Biochemist: The target is the ancillary SecYEG translocon subunit from Piscirickettsiaceae: MSRYETDEEQVAALKSWWKKNGTQLLSGILVIVLAWTGWTYWSNAKLAEAMNASAVFEVMQSKQQQGALGDVLRDGLKLMEEQPSSPYSSGVALMIAKHYFEEGNMDKAVENYNWVVEHAPGQAIQFIAQLRLVELYIQKKEFGAAQTTLNTVATDSLSPIEKGSFDFQSAELALAEGEVDQAKTAFQKVLDNNDAPQGLHNLARLKLDDLAG

The starting minibinder is: SYMEQLEDVAKQLKDLGSPDAKELAEKIEQVIEEAAKQGGEDALKLHEELAEELKKLAKEYIAVDGSDDEKKKAQLVAKIKAQAAALKIALQQ

The predicted pose of the binder on its target:
Amino acid sequence: MSRYETDEEQVAALKSWWKKNGTQLLSGILVIVLAWTGWTYWSNAKLAEAMNASAVFEVMQSKQQQGALGDVLRDGLKLMEEQPSSPYSSGVALMIAKHYFEEGNMDKAVENYNWVVEHAPGQAIQFIAQLRLVELYIQKKEFGAAQTTLNTVATDSLSPIEKGSFDFQSAELALAEGEVDQAKTAFQKVLDNNDAPQGLHNLARLKLDDLAG
Amino acid sequence: SYMEQLEDVAKQLKDLGSPDAKELAEKIEQVIEEAAKQGGEDALKLHEELAEELKKLAKEYIAVDGSDDEKKKAQLVAKIKAQAAALKIALQQ
């Protein structure tokens, strides 16, 4: 039967094709499997890192609520070293900075706020740390460092509300330096910013009134 | 208002009923509670980029809750928890 021999010829052709091309096909499949496996492993490793960072953060937050953050500072510093780009590490660094500030250790508070400025995953968290640094540098009477910190702020990226906070801190620095006219100008920018929170407006008005007397 | 927006997404998460969705709602409610302690809507406005991102991620999770993509849902859970933690810490500063 020609149909039977055609089937035999089709099997032989497939077998010959496999013999000729099978190594290349299997090599291509192997490369795809290795790429899939590598991508899956990398994705799972990133999720496991986030779960670990979340667990460390929750323990530290619980200790902070008990007034015992000092017991777990090392765990927080370790997370910062192991996962510097994690939002949890920035949150932990902010908690540690506040802890050191409340203990009167301004140098270690500054160190941890600087860590956040360098590693924060976004400009919103970075800006929080920058403003805290300016406040600390003013308290330390390190006005040059305060000004340098303000100069590092990407002002074009700030929201109108964030610009209000920036102008208020600029005014506070100018006032601390005895630059009264410069301070008045910056406080007036806060008042002219219709998007700034009412509380910030009220403070800026109070500061301007005090400077007029 | 950001207070109302966060309350709304927390309610929507609770209505989903899954354990992950309930945990996310609880984390967002902790943010709302912290904001209320720190000045309410004014406190959230000071951190509006963080609040807007939290709302955006929560809505993204709500949109994909019914899907079979368990990896994307787990990644969103991790991101939302991280964003809620970041905003809660910012409110405490």

Structural biologist: Every structure and effect we discuss rests on a computed prediction of the interface, not on a measurement.

Biochemist: What does p.Ala85Ile, in the binder's fifth helix, do?

Structural biologist: It makes a far poorer predicted binder than the starting sequence. Ala85 rests against the target's Phe57 and Tyr88, and with isoleucine the binder cannot be placed reliably. Those aromatic rings probably leave room for a methyl group but not for a larger, branched side chain. Alanine stays.

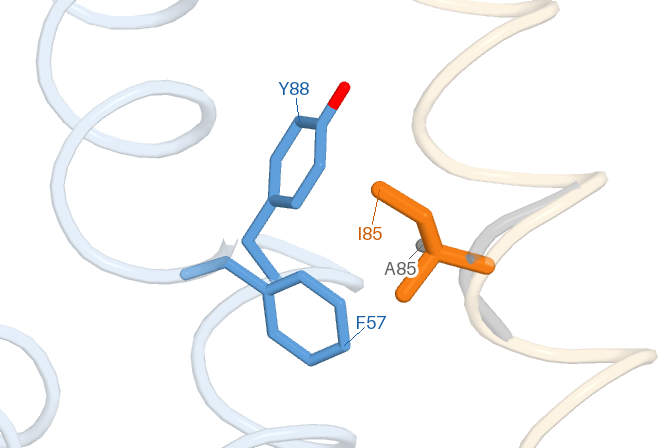
The p.Ala85Ile site with target Phe57 and Tyr88, showing the old side chain in gray, the new one in orange and target residues in blue. Each close-up shows one of several predicted models, with close polar atoms joined by dashes; some don't hold up in repeat predictions, and the text doesn't count them.

Biochemist: And p.Lys55Ile, in the fourth helix?

Structural biologist: That design is predicted to bind better and becomes the parent sequence, the one we build on and compare against. Neither side chain at position 55 touches the target consistently, and binder Lys45 loses its contact with target Ile161, so the contacts don't explain the gain.

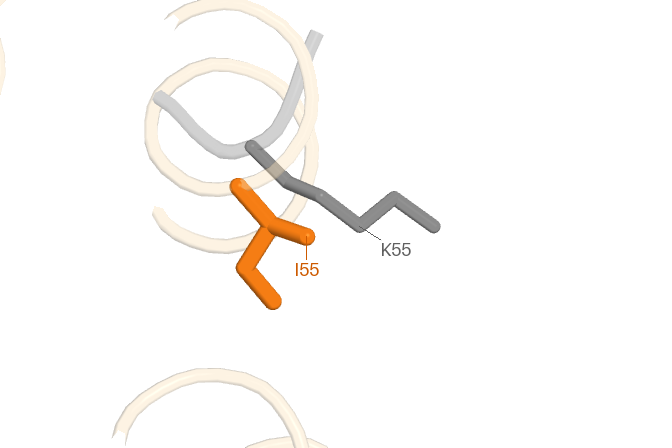
The p.Lys55Ile site, with no target residue near enough to draw.

Biochemist: How does p.Ala82Ile, in the fifth helix, compare with that parent sequence?

Structural biologist: It is predicted to bind far worse and is dropped. Ala82 lies against target Tyr88 and also makes a backbone hydrogen bond to it. The mutant has no dependable bound arrangement. Where the backbone comes this close, added bulk may push the two proteins apart.

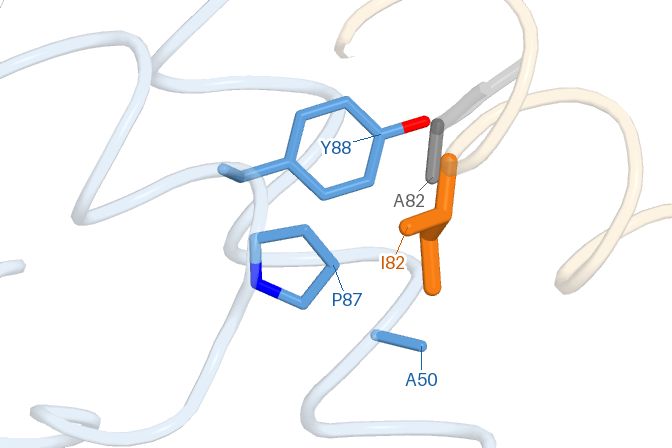
A close-up of p.Ala82Ile with target Ala50, Pro87 and Tyr88.

Biochemist: What about p.Ala85Ile now that the binder carries Ile55?

Structural biologist: Again it is a far poorer predicted binder, so Ala85 remains. Alanine's fit against target Phe57 and Tyr88 gives way to a complex too uncertain to interpret. Seeing this in both backgrounds supports the idea that space here is tight.

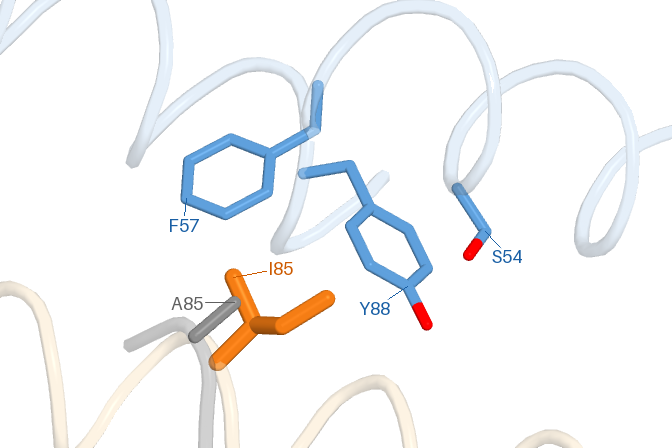
The p.Ala85Ile mutation beside target Ser54, Phe57 and Tyr88.

Biochemist: What happens with p.Leu50Ile, in the fourth helix?

Structural biologist: The design is predicted to bind worse, and leucine is retained. Leu50 reaches both Ala124 and Ile125 on a target helix, whereas isoleucine reaches only Ala124. Both side chains are hydrophobic and the same size, but isoleucine branches nearer the backbone, so shape seems to be what matters.

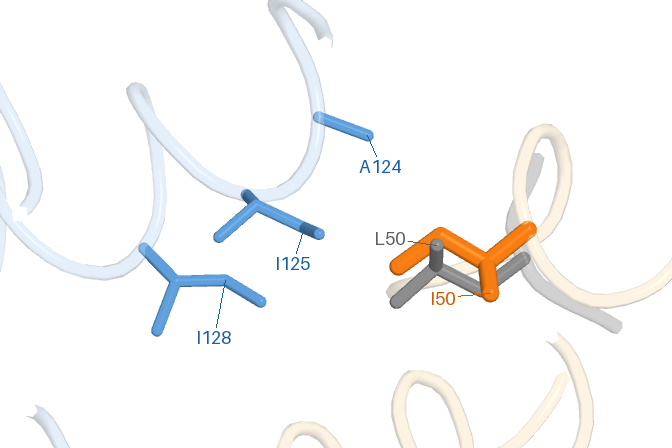
The p.Leu50Ile site with target Ala124, Ile125 and Ile128.

Biochemist: And p.His47Trp, in the loop leading into that helix?

Structural biologist: It gives a much poorer predicted binder and is not kept. His47 sits against target Ile128, while the tryptophan design has no trustworthy placement on the target. The larger double ring may not fit, though without a reliable structure that is only an inference.

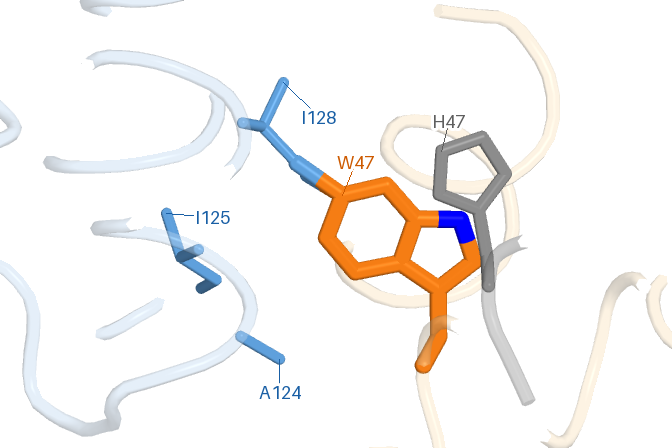
A view of p.His47Trp with target Ala124, Ile125 and Ile128.

Biochemist: Back in the fifth helix, what does p.Ile89Val do?

Structural biologist: This design is predicted to bind far better, and it becomes the parent sequence. Valine touches the same largely hydrophobic target patch as isoleucine: Phe57, Gly91, Leu94 and Met95. The differences lie elsewhere. Binder Lys88 and Gln92 gain hydrogen bonds to target Gln61, and binder Gln93 settles against target Leu94 while losing its hydrogen bond to target Tyr113. Binder Glu48 also loses its packing against target Ile161. Trimming one carbon may let the helix seat more comfortably and bring its polar side chains within reach of partners.

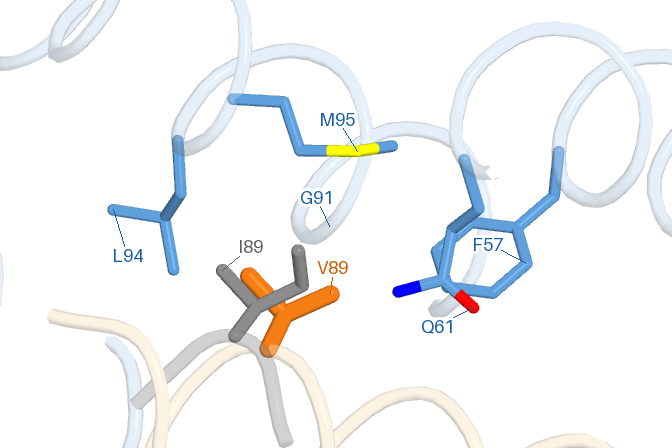
The p.Ile89Val mutation among target Phe57, Gln61, Gly91, Leu94 and Met95.

Biochemist: How does p.Glu48Asp, at the start of the fourth helix, fare?

Structural biologist: It is a better predicted binder and is carried forward. Glu48 only grazes target Ser159 and Ile161, but aspartate hydrogen bonds to the serine and nestles against the isoleucine. The shorter side chain seems to position its carboxylate well enough to offset the nearby negative charge of target Glu162. Elsewhere, binder Asp42 now touches target Pro197, and binder Glu49 touches Glu162. Binder Gln93 gains a hydrogen bond to the backbone of target Leu94 and loses a backbone hydrogen bond to target Arg132.

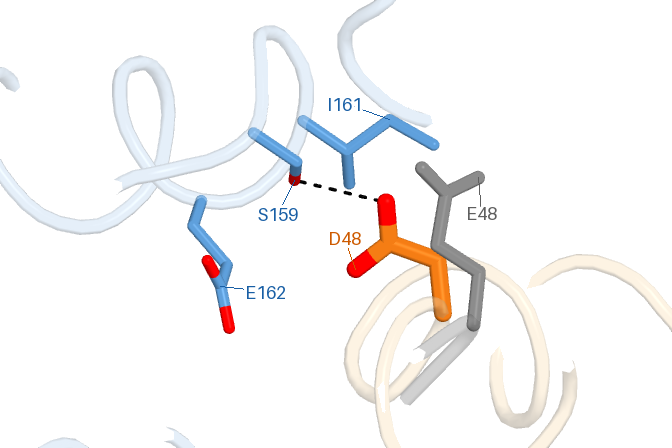
The p.Glu48Asp site with target Ser159, Ile161 and Glu162.

Biochemist: What about p.Glu49Leu, next door?

Structural biologist: It is predicted to bind about as well as the parent sequence, which stays as it is. Glu49 hydrogen bonds to the backbone of target Ser159 and lies against target Glu162, despite their shared charge. Leucine touches both residues, with neither the hydrogen bond nor the repulsion. Those two changes may cancel.

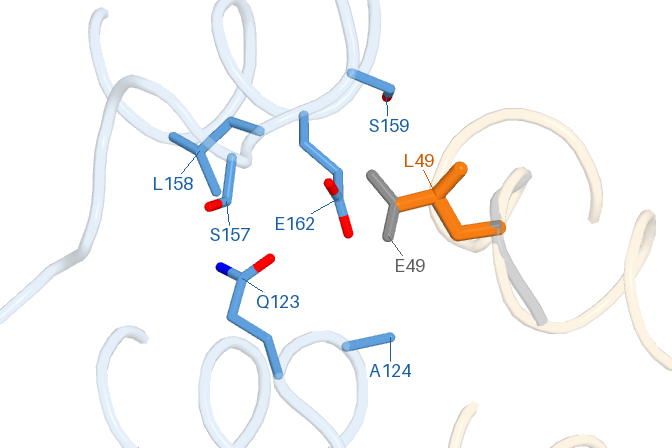
A close-up of p.Glu49Leu with target residues including Ser159 and Glu162.

Biochemist: And p.Glu49Asp?

Structural biologist: That is a poorer predicted binder, so it is set aside. Aspartate remains near the charge of target Glu162 but loses both the packing against it and the hydrogen bond to target Ser159. It appears to keep glutamate's cost without the reach to make the compensating contacts.

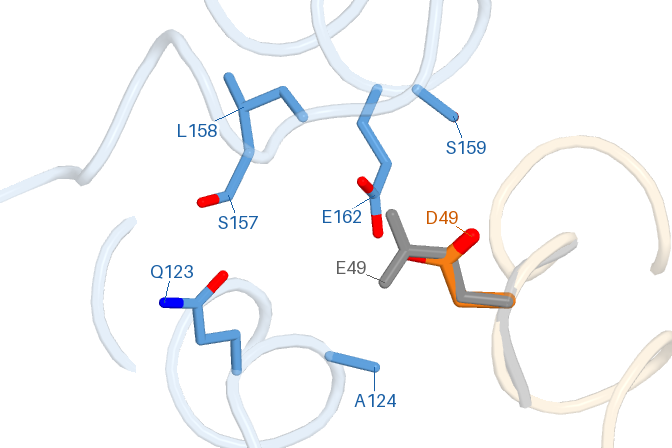
A close-up of p.Glu49Asp with target residues including Leu158, Ser159 and Glu162.

Biochemist: In the fifth helix, how does p.Ala82Gly turn out?

Structural biologist: The design is predicted to bind worse, and Ala82 stays. Glycine preserves the backbone hydrogen bond to target Tyr88 but gives up alanine's packing against target Pro87 and Tyr88. Binder Gln92 also loses a hydrogen bond to target Gln64. Together with the isoleucine result, this suggests that a methyl group suits the space. Glycine also tends to destabilize helices.

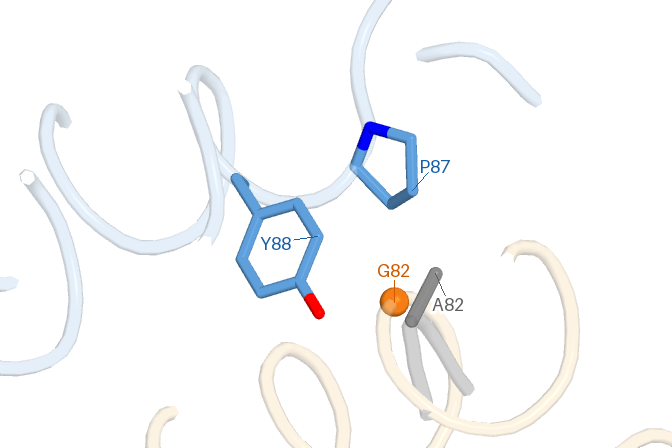
The p.Ala82Gly mutation beside target Pro87 and Tyr88.

Biochemist: What does p.Lys71Gln, earlier in that helix, do?

Structural biologist: Predicted binding is about the same, and the mutation is not adopted. Lys71 leans on target Trp39, while glutamine just brushes that tryptophan and target Ser43. The lysine's contact seems to contribute little.

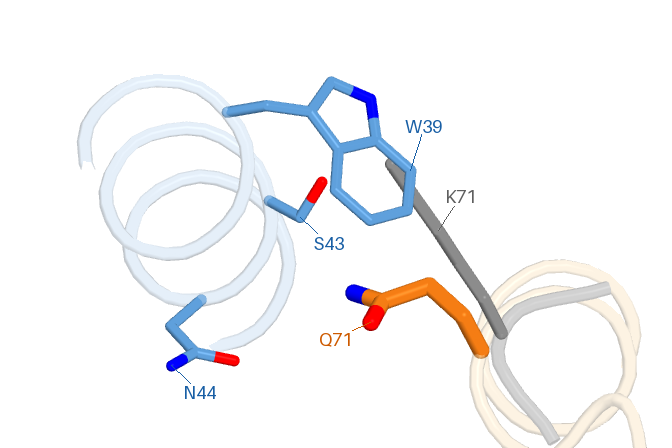
The p.Lys71Gln site with target Trp39, Ser43 and Asn44.

Biochemist: And p.Lys71Gly?

Structural biologist: It is a comparable predicted binder, so the parent sequence keeps lysine. Glycine loses the contact with target Trp39 and makes no lasting one in its place. That the whole side chain can go is stronger evidence that this position does little for the interface.

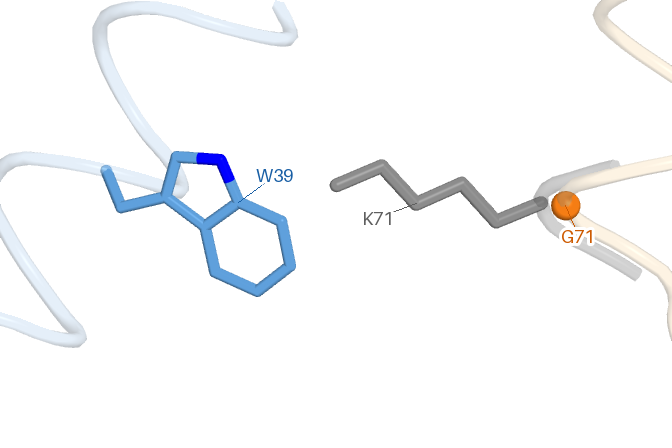
The p.Lys71Gly mutation beside target Trp39.

Biochemist: Returning to the fourth helix, what about p.Glu49Ser?

Structural biologist: It is predicted to bind about equally well, and Glu49 remains. Serine exchanges glutamate's contacts, including the bond to the backbone of target Ser159, for a hydrogen bond to target Glu162, and it removes the repulsion. One reading fits all three substitutions: a neutral residue that makes contact is acceptable, while a negative one needs contacts to pay for its charge.

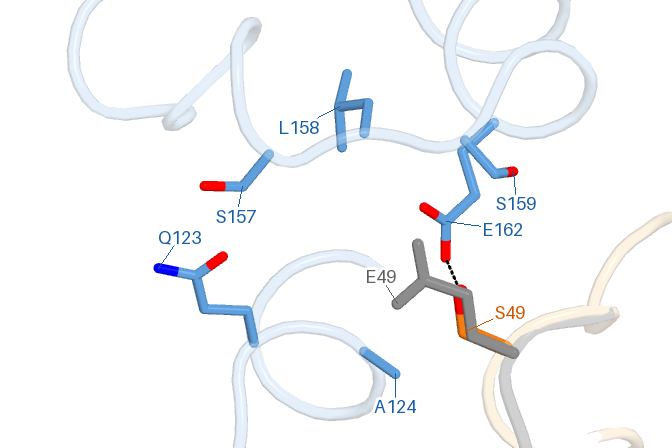
A view of p.Glu49Ser with target residues including Ser159 and Glu162.

Biochemist: How does p.Ala86Leu, in the fifth helix, compare?

Structural biologist: It is a better predicted binder and becomes the parent sequence. Ala86 scarcely reaches target Ile125, whereas leucine fits against both Ile125 and target Pro87. Binder Leu50 also regains contact with Ile125. Leucine probably fills a hydrophobic gap. Alanines 82 and 85 are already snug against the target, which may be why enlarging them turns out so differently.

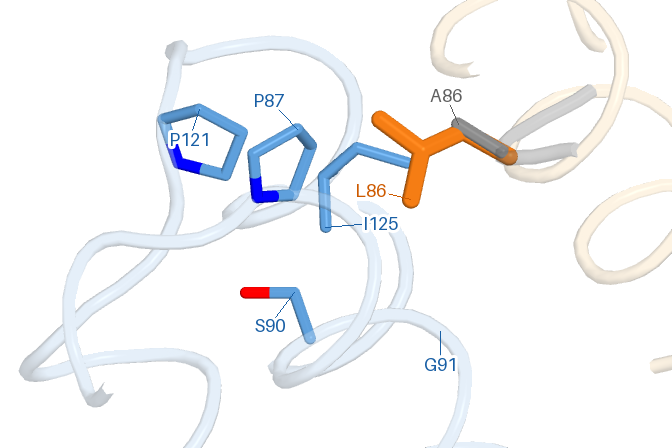
The p.Ala86Leu mutation among target Pro87, Ser90, Gly91, Pro121 and Ile125.

Biochemist: What happens with p.Gln92Asn, at the end of that helix?

Structural biologist: Predicted binding is essentially unchanged, so glutamine stays. Gln92 hydrogen bonds to target Gln61 and Gln64, and asparagine to target Gln64 and Lys98. Both also make a backbone hydrogen bond to Lys98. The shorter amide apparently swaps one partner for another of similar value.

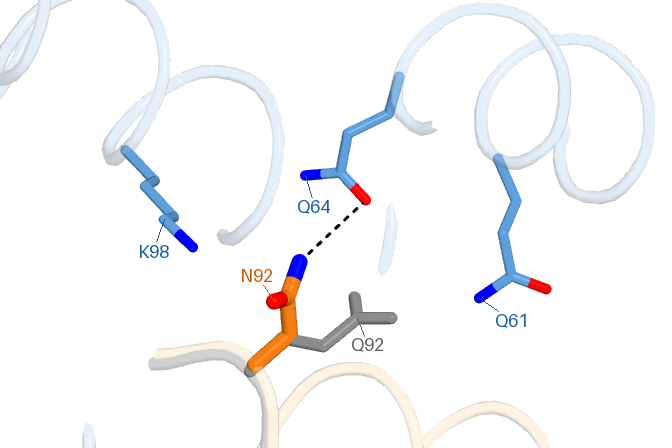
The p.Gln92Asn site with target Gln61, Gln64 and Lys98.

Biochemist: And p.Lys27His, in the second helix?

Structural biologist: This design is predicted to bind much like the parent sequence and is not taken forward. Lys27 forms a salt bridge with target Glu58, which histidine hardly reaches. The bridge seems to add little, perhaps because water competes for both charges.

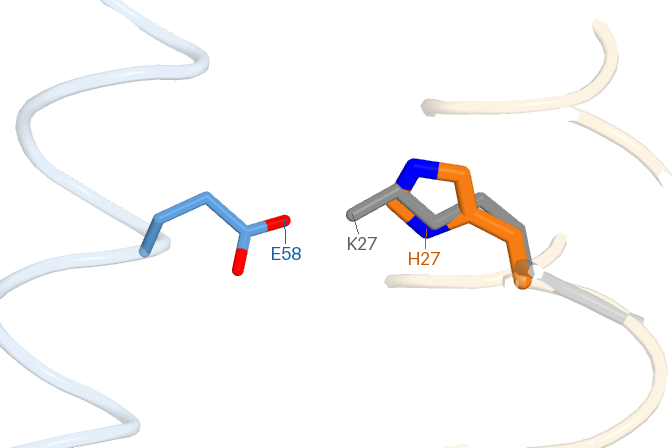
The p.Lys27His mutation beside target Glu58.

Biochemist: Which design comes out best overall?

Structural biologist: The one carrying p.Glu48Asp + p.Lys55Ile + p.Ala86Leu + p.Ile89Val. It is predicted to bind far better than the starting sequence, and its interface is modelled with confidence.

Its sequence is: SYMEQLEDVAKQLKDLGSPDAKELAEKIEQVIEEAAKQGGEDALKLHDELAEELIKLAKEYIAVDGSDDEKKKAQLVAKIKAQAALLKVALQQ

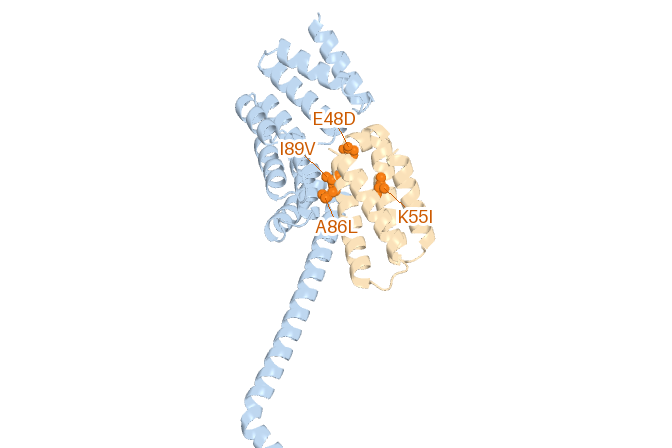
The whole final complex, with the target in pale blue, the binder in pale orange and the side chains that differ from the start as orange spheres.

Biochemist: So what does this target want from a binder?

Structural biologist: The predictions favor a closely fitted fifth helix, with each hydrophobic side chain sized to its spot. That means alanine at binder positions 82 and 85, against target Phe57, Pro87 and Tyr88; leucine at 86, reaching target Pro87 and Ile125; and valine at 89, on target Phe57, Gly91, Leu94 and Met95. Beside these, binder Lys88, Gln92 and Gln93 supply hydrogen bonds, and asparagine serves about as well at 92.

Around the start of the fourth helix, they favor binder His47 against target Ile128, binder Leu50 across target Ala124 and Ile125, and binder Asp48 hydrogen bonded to target Ser159. Isoleucine is preferred over lysine at binder position 55, for no reason visible in the contacts. Binder positions 27 and 71 tolerate the substitutions tried, and 49 accepts glutamate, leucine or serine.

Above all, the predictions argue against isoleucine at binder position 82 or 85 and tryptophan at 47. They also disfavor glycine at 82, isoleucine at 50 and aspartate at 49. Added bulk is expected to help where a side chain falls short of a hydrophobic surface, and to hurt where the fit is already close.